# Design review: a minibinder for a Marinomonas YdhG-like protein

The starting design is a helical minibinder of 77 residues, set against strands and loops of a YdhG-like domain-containing protein from Marinomonas. Every structure and outcome here is computed, and none rests on a binding measurement.

Target sequence: MHGKSTSVEASQTIDTPTIAGDEIEVTNYISEAAPEVRSDLSQLIGLIQLIAPEATLHLERGVPVFYLGQHWTFSVIAHQKRVSLIFDDFDIQDEGFSFRERLKKASFGDHCISFKKLNEGNLNVIAELLGKLKVDTLRKYPLQKKSIH

Starting binder: MLKEKIKKLLKEVDFPEEYKERYIKDIEEVSDEEGLKDYLEEIEVYPHIKGLDAEPLDRFVDEAKQLIELEKIKENQ

Modelled complex:
């Protein structure tokens, strides 16, 4: 394990700090969430990490926040009986309408969707939504390429 | 009514009108005080996602939460 990544990541010459502490704080956020929503919260965060592995995860203003590069893209909030996904835009009208029909039990607000229960049925739809939002975000705000290597 | 006070406060916030109209519509659909507090926390996050100046909306959220707490105190009287 030791020689593989850190050495290769000679990008260690990059002054960008590593924010490992934020992941611990998000883990605490999950463990402190209401028991009713803790599993759903963990599943939603895990799903975002799966769909957007290049995103960095932080705890900001008391909630988990995902960045694609320097762009704030996703946030999640645990309430007592529901979990909410906050995201940047619904730029695609038809797809936004389609997601409302496919997530009938969810509450849609401006730039947020709130769920009382997550299951395999709606997680598949949420994964599709997250994928489209990520692609749209990266089109608007491309990640900086590693030109050094 | 609590919702009407909160909607009145929101109309006065220095924030783009199209977002305020959507937030007001969402607030009208909220069924109870717990749901209202939940929604206020959600709209507090969005300006950071858009890179907008969040300070006017943050102040509004703080004021709205205070109104909710005051209404709870009055109910106990």
């Amino acid at each position: 394990m030791h020689g593989k990544s850190t050495s290769v990541e000679a990008s260690q010459t990059i002054d960008t700090p590593t924010i490992a502490g934020d992941e611990i704080e998000v883990t605490n956020y999950i463990s402190e969430a209401a028991p009713e929503v803790r599993s759903d919260l963990s599943q939603l965060i895990g799903l975002i990490q799966l769909i957007a592995p290049e995103a960095t995860l932080h705890l900001e203003r008391g909630v988990p926040v995902f960045y694609l590069g320097q762009h704030w893209t996703f946030s999640v909030i645990a309430h007592q009986k529901r979990v909410s996904l906050i995201f940047d835009d619904f730029d695609i009208q038809d797809e936004g309408f389609s997601f409302r029909e496919r997530l009938k039990k969810a509450s849609f607000g401006d730039h947020c969707i709130s769920f009382k229960k997550l299951n395999e049925g709606n997680l598949n739809v949420i994964a599709e939504l997250l994928g489209k939002l990520k692609v749209d975000t990266l089109r608007k705000y491309p990640l900086q390429k590693k030109s050094i290597h | 009514m609590l919702k009407e006070k909160i909607k009145k406060l929101l109309k006065e916030v220095d924030f783009p009108e199209e977002y305020k109209e959507r937030y007001i519509k969402d607030i009208e659909e909220v069924s109870d005080e717990e749901g209202l507090k939940d929604y206020l926390e959600e709209i507090e996050v969005y300006p950071h996602i858009k890179g907008l100046d969040a300070e006017p909306l943050d102040r509004f959220v703080d004021e709205a939460k205070q109104l909710i707490e005051l209404e709870k105190i009055k109910e106990n009287q």

Helix 3 of the binder supplies most of the interface. Its Asp38 and Glu42 hydrogen-bond to target His79, Val45 and Ile49 rest on target Ile86, and Tyr46 meets target Asp88 and His111. From helix 2, Arg22 and Asp26 reach the loop carrying target Asp110, while Glu44 and helix 4's Asp58 pair with target Arg61. Each mutant is compared with the template, meaning the best design up to that point.

## D26R

The D26R swap in helix 2 is predicted to weaken binding. Binder Asp26 lies against target Gly109 and hydrogen-bonds to the backbone of Asp110. Arginine stays by Gly109 but bonds to target Ser107 instead, and several helix 3 contacts shift. A short carboxylate probably suits this loop backbone better.

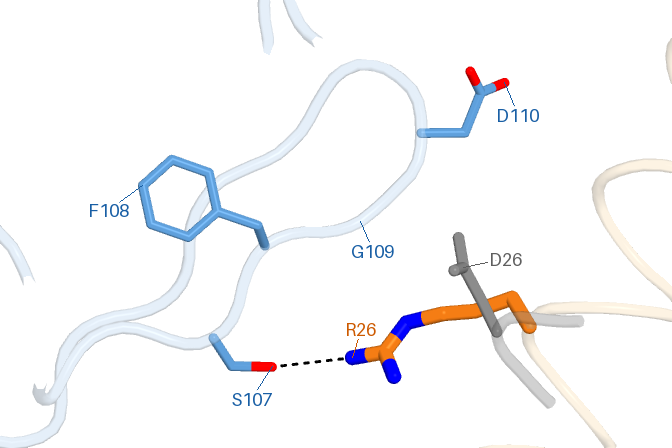
D26R, with the old side chain in gray, the new one in orange, and target Ser107, Phe108, Gly109 and Asp110 in blue. Only one of the repeated predictions is pictured each time, with dashes for its possible hydrogen bonds; a bond that most other predictions lack is treated as absent in the text.

## E41M

With E41M, computed binding goes down sharply. Glu41, in binder helix 3, only grazes target Ile77 and His79, yet the methionine mutant cannot be placed reliably. Such light contacts do not explain so large a loss.

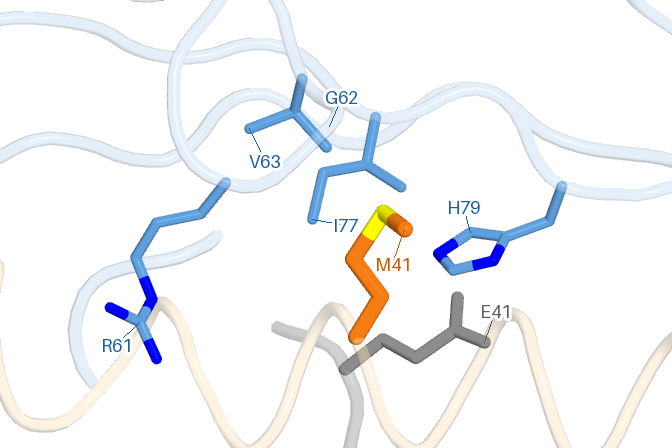
E41M near target Arg61, Val63, Ile77 and His79.

## I49S

I49S is strongly disfavored by the calculation. Binder Ile49 nestles against target Trp72, Ile86, Phe87 and Asp88, and with serine the binding mode becomes uncertain. A small polar side chain presumably leaves this largely hydrophobic patch uncovered.

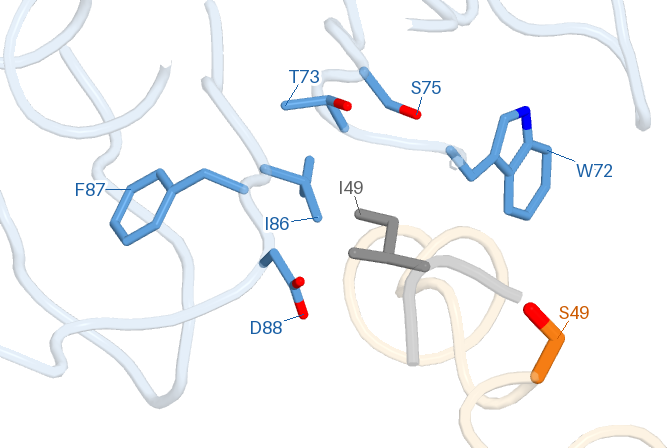
I49S, overlaid on the template's pose, with target Trp72, Ile86, Phe87 and Asp88.

## Y46E

Predicted binding is much weaker for Y46E. The binder's Tyr46 leans on target Asp88 and His111 and hydrogen-bonds to the latter. The mutant has no dependable placement, plausibly because glutamate removes the ring and brings negative charge toward an acidic loop.

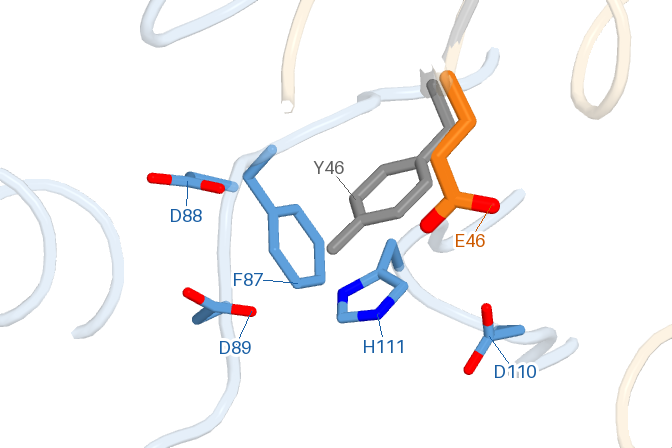
Y46E, overlaid on the template's pose, with target Asp88, Asp89, Asp110 and His111.

## R22P

R22P is predicted to diminish binding greatly. Binder Arg22 forms a salt bridge with target Asp110, and the proline mutant yields no trustworthy complex. Proline removes the charge and may also distort helix 2, so the two effects cannot be separated.

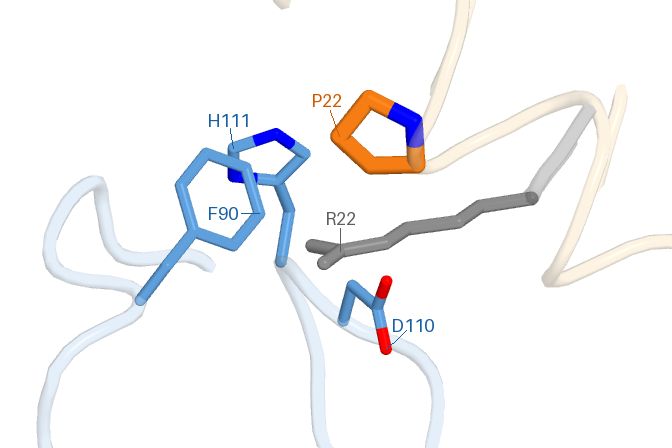
R22P beside target Phe90, Asp110 and His111.

## Y46P

Computed binding also drops steeply with Y46P, leaving the orientation unresolved. Proline cannot replace the tyrosine's contacts with target Asp88 and His111, and it probably kinks the binder's main contact helix.

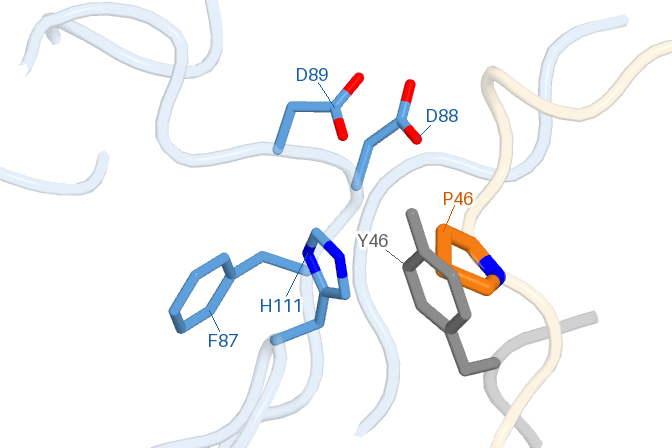
Y46P, overlaid on the template's pose, with target Phe87, Asp88, Asp89 and His111.

## E44Q

E44Q is favored by the calculation and becomes the template. Glu44, in binder helix 3, has a salt bridge to target Arg61, whereas the neutral glutamine makes no lasting contact. The bridge is evidently dispensable, though its loss does not explain the gain.

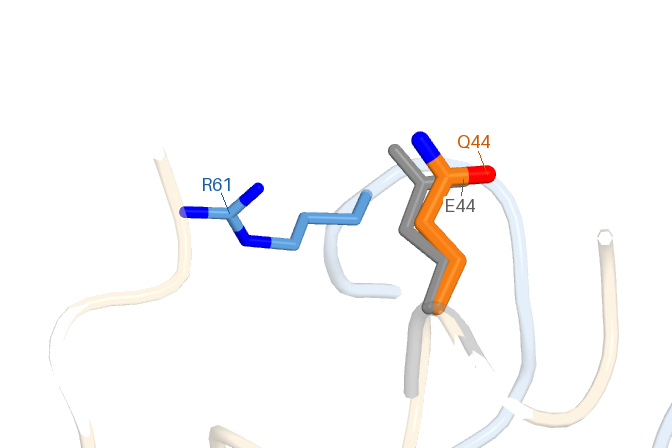
E44Q next to target Arg61.

## Y19E + Y39F + Y46F

Together, Y19E + Y39F + Y46F are predicted to weaken binding severely. Binder position 19, in helix 2, only brushes target His111 before and after. In helix 3, Phe39 loses the tyrosine's contact with target Cys112, and Phe46 keeps His111 but trades Asp88 and Asp89 for Ile86. Binder Val45 also leaves target Trp72 and Ile86. The missing hydroxyls may matter, but no swap can be blamed individually.

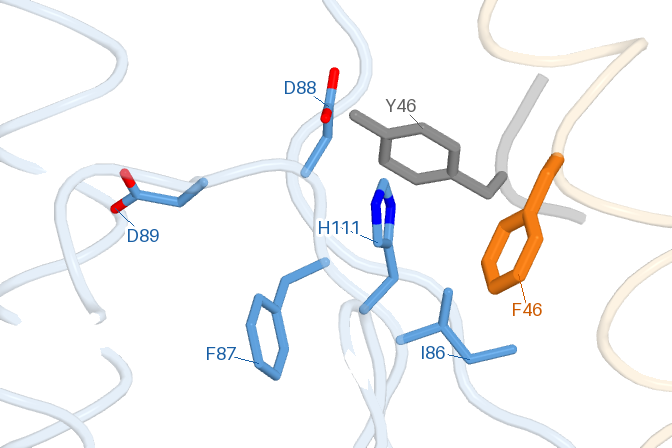
Y46F among target Ile86, Asp88, Asp89 and His111.

## V45L

Predicted binding is weaker with V45L. Binder Val45 touches target Trp72 and Ile86; leucine keeps Ile86 and exchanges Trp72 for Val63 and Ile77. Meanwhile, binder Glu41 loses a hydrogen bond to target His79. The longer side chain may fit awkwardly among its present neighbours, despite reaching more hydrophobic surface.

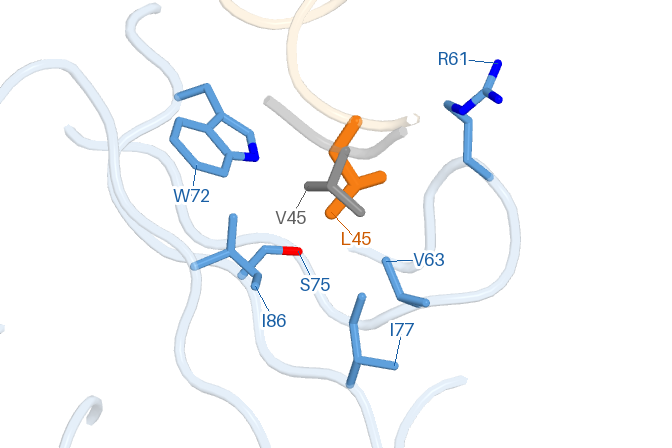
V45L with target Val63, Trp72, Ile77 and Ile86.

## D38L

The calculation heavily disfavors D38L. Asp38, in binder helix 3, hydrogen-bonds to target His79, and the leucine mutant finds no convincing position. A nonpolar side chain seems ill suited to a site bordered by target His79 and Arg82.

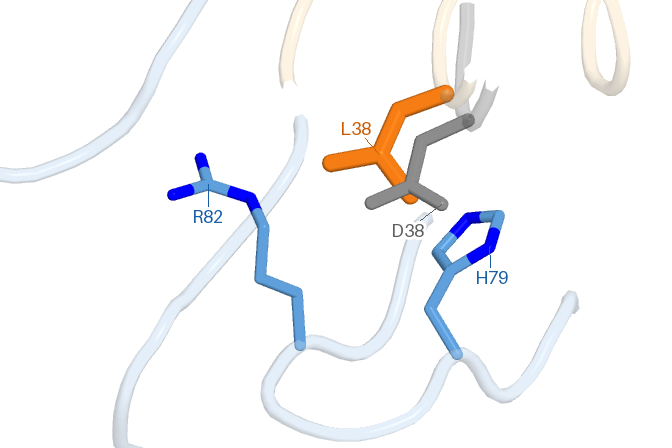
D38L facing target His79 and Arg82.

## K50Y

K50Y sends computed binding far down. Binder Lys50, in helix 3, forms a salt bridge with target Asp88, while tyrosine merely skims His111. Binder Asp26 also loses its hold on the target loop and sits near the like-charged Asp110. This acidic region appears to prefer a positive partner.

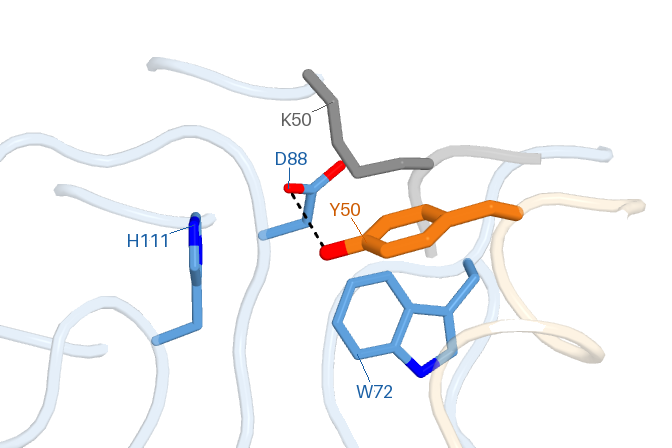
K50Y near target Trp72, Asp88 and His111.

## Y39R

Y39R is predicted to boost binding, and the template now carries it along with E44Q. Arginine preserves the tyrosine's contact with target Cys112 and adds hydrogen bonds to Ser107 and the backbone of Phe108. Binder Arg22 also gains a bond to target His111. The long side chain, tipped with hydrogen-bond donors, likely ties helix 3 to this loop.

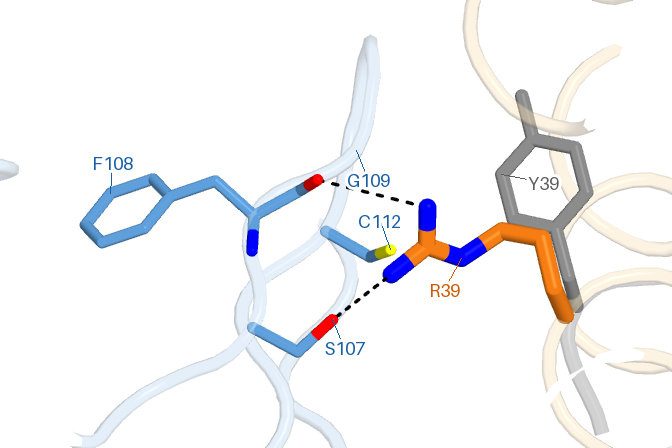
Y39R with target Ser107, Phe108, Gly109 and Cys112.

## R22Q + D38H + Y46W

For R22Q + D38H + Y46W, predicted binding is far weaker. In the template, Arg22 pairs with target Asp89 and Asp110, Asp38 pairs with target Arg82, and Tyr46 bonds to the backbone of target Asp110 and His111. The mutant cannot be docked with confidence. Lost charges and a bulkier ring could each contribute.

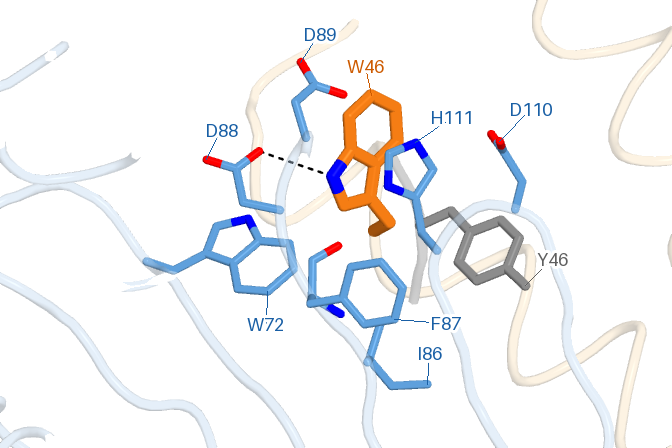
Y46W amid target Trp72, Ile86, Asp88, Asp110 and His111.

## E42A

E42A leaves computed binding about level, so the template stands. Binder Glu42 hydrogen-bonds to target His79 and Ser84 and touches Ile86 and Cys112; alanine retains only Cys112. Either those bonds contribute little overall, or changes elsewhere compensate, such as a new salt bridge from binder Asp32 to target Arg82.

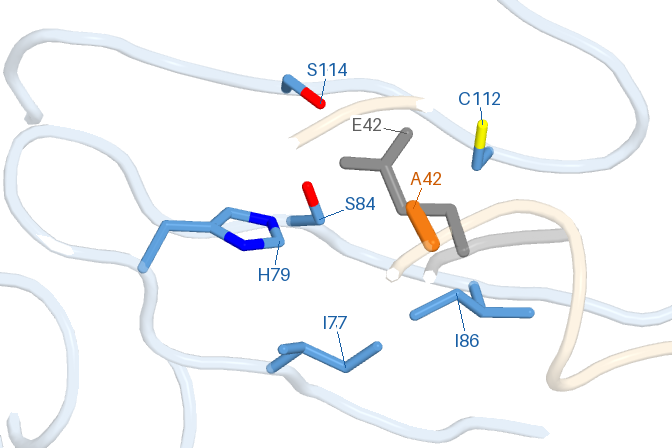
E42A opposite target His79, Ser84, Ile86 and Cys112.

## E42L

Predicted binding is essentially unchanged by E42L too, and the swap is not kept. Leucine fits against target His79, Ser84, Ile86 and Cys112 without the glutamate's hydrogen bonds. This partly polar, partly hydrophobic site appears to accept quite different side chains.

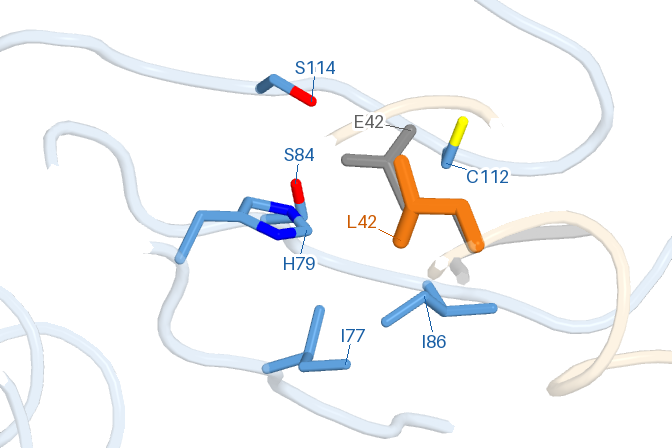
E42L opposite target His79, Ser84, Ile86 and Cys112.

## D38E + R39M + D58N

D38E + R39M + D58N is strongly disfavored by the calculation. Binder Glu38 keeps the salt bridge to target Arg82 but loses the hydrogen bond to His79. Met39 gives up the arginine's contacts with target Ser107, Phe108 and Cys112, and Asn58 touches target Arg61 without a salt bridge. Every swap removes a polar interaction, and their shares of the loss are unknown.

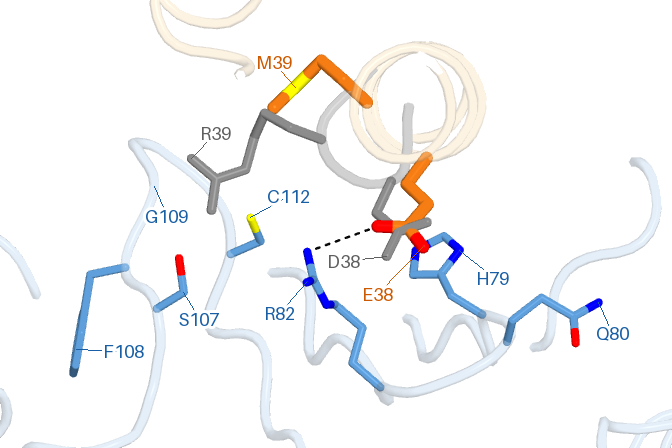
D38E and R39M with target His79, Arg82, Ser107, Phe108 and Cys112.

## E42D + V45L + I49L

The combination E42D + V45L + I49L is predicted to strengthen binding and becomes the template. Binder Asp42 keeps the hydrogen bonds to target His79 and Ser84 and adds Ser114. Leu45 moves from target Trp72 to Arg61, Val63, Ile77 and Ile86, while Leu49 holds Trp72 and exchanges Asp88 and His111 for Val65. Since V45L alone is disfavored on an earlier template, its value probably depends on its neighbours. The credit belongs to the set.

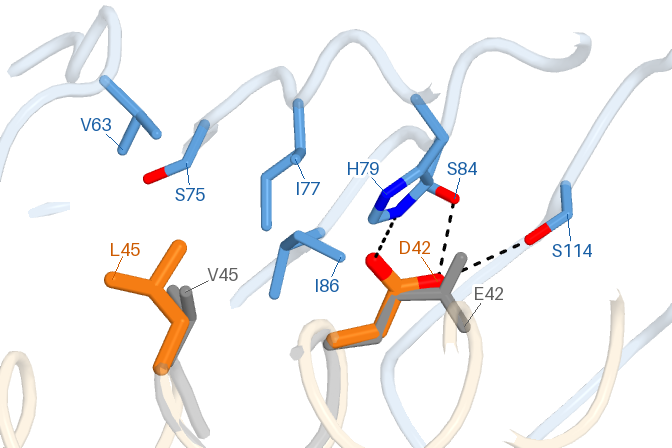
E42D and V45L with target Val63, Ile77, His79, Ser84, Ile86 and Ser114.

## G35A + R39I + I68A

Computed binding falls a long way with G35A + R39I + I68A, and the complex is poorly defined. In the template, helix 3's Gly35 just reaches target Arg82, and helix 4's Ile68 has no consistent target contact. Isoleucine cannot reproduce Arg39's hydrogen bonds to target Ser107 and Phe108, a plausible cause, though the other swaps could disturb the fit or the fold.

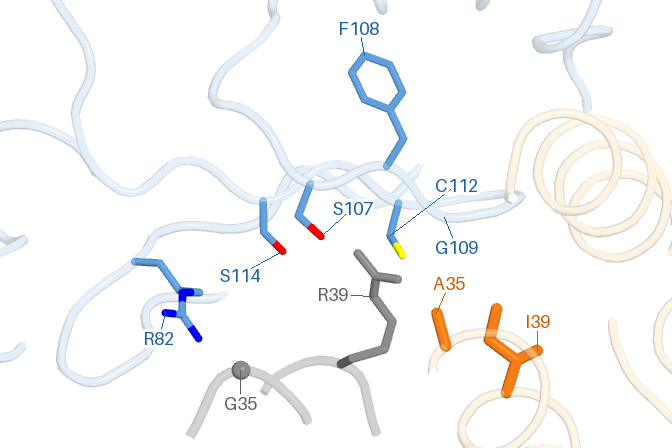
R39I and G35A, overlaid on the template's pose, with target Arg82, Ser107, Phe108 and Cys112.

## The resulting design

The best design overall carries Y39R + E42D + E44Q + V45L + I49L. Its predicted binding is far stronger than that of the start, and its interface is modelled with confidence.

Final binder: MLKEKIKKLLKEVDFPEEYKERYIKDIEEVSDEEGLKDRLEDIQLYPHLKGLDAEPLDRFVDEAKQLIELEKIKENQ

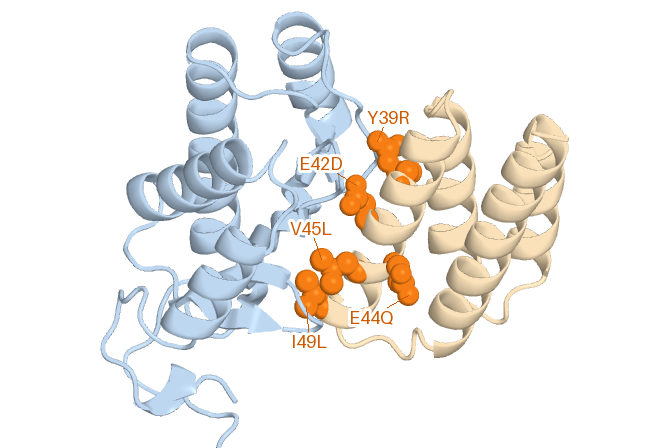
The whole final complex, with the target in pale blue, the binder in pale orange and the changed side chains as orange spheres.

## What the target wants

The predictions favor a hydrophobic centre on binder helix 3, with Leu45 and Leu49 covering target Val63, Val65, Trp72, Ile77 and Ile86. These leucines are supported as a set with Asp42, although position 42 also tolerates alanine or leucine on an earlier template. Tyrosine remains the preferred residue at binder position 46, against target Trp72 and His111.

Around that centre, the calculation favors matched polar groups. Binder Asp38 serves target His79 and Arg82, Arg39 bonds to target Ser107 and Phe108, and Asp26 holds the backbone of target Asp110. Binder Arg22 and Lys50 supply positive charge for target Asp110, Asp88 and Asp89. Neutral glutamine is preferred to glutamate at binder position 44, and Glu41 is worth keeping beside target His79.

The predictions argue against proline in the contact helices, serine at binder position 49, glutamate at 46, arginine at 26, and hydrophobic or aromatic replacements for the charged residues at 38, 41 and 50.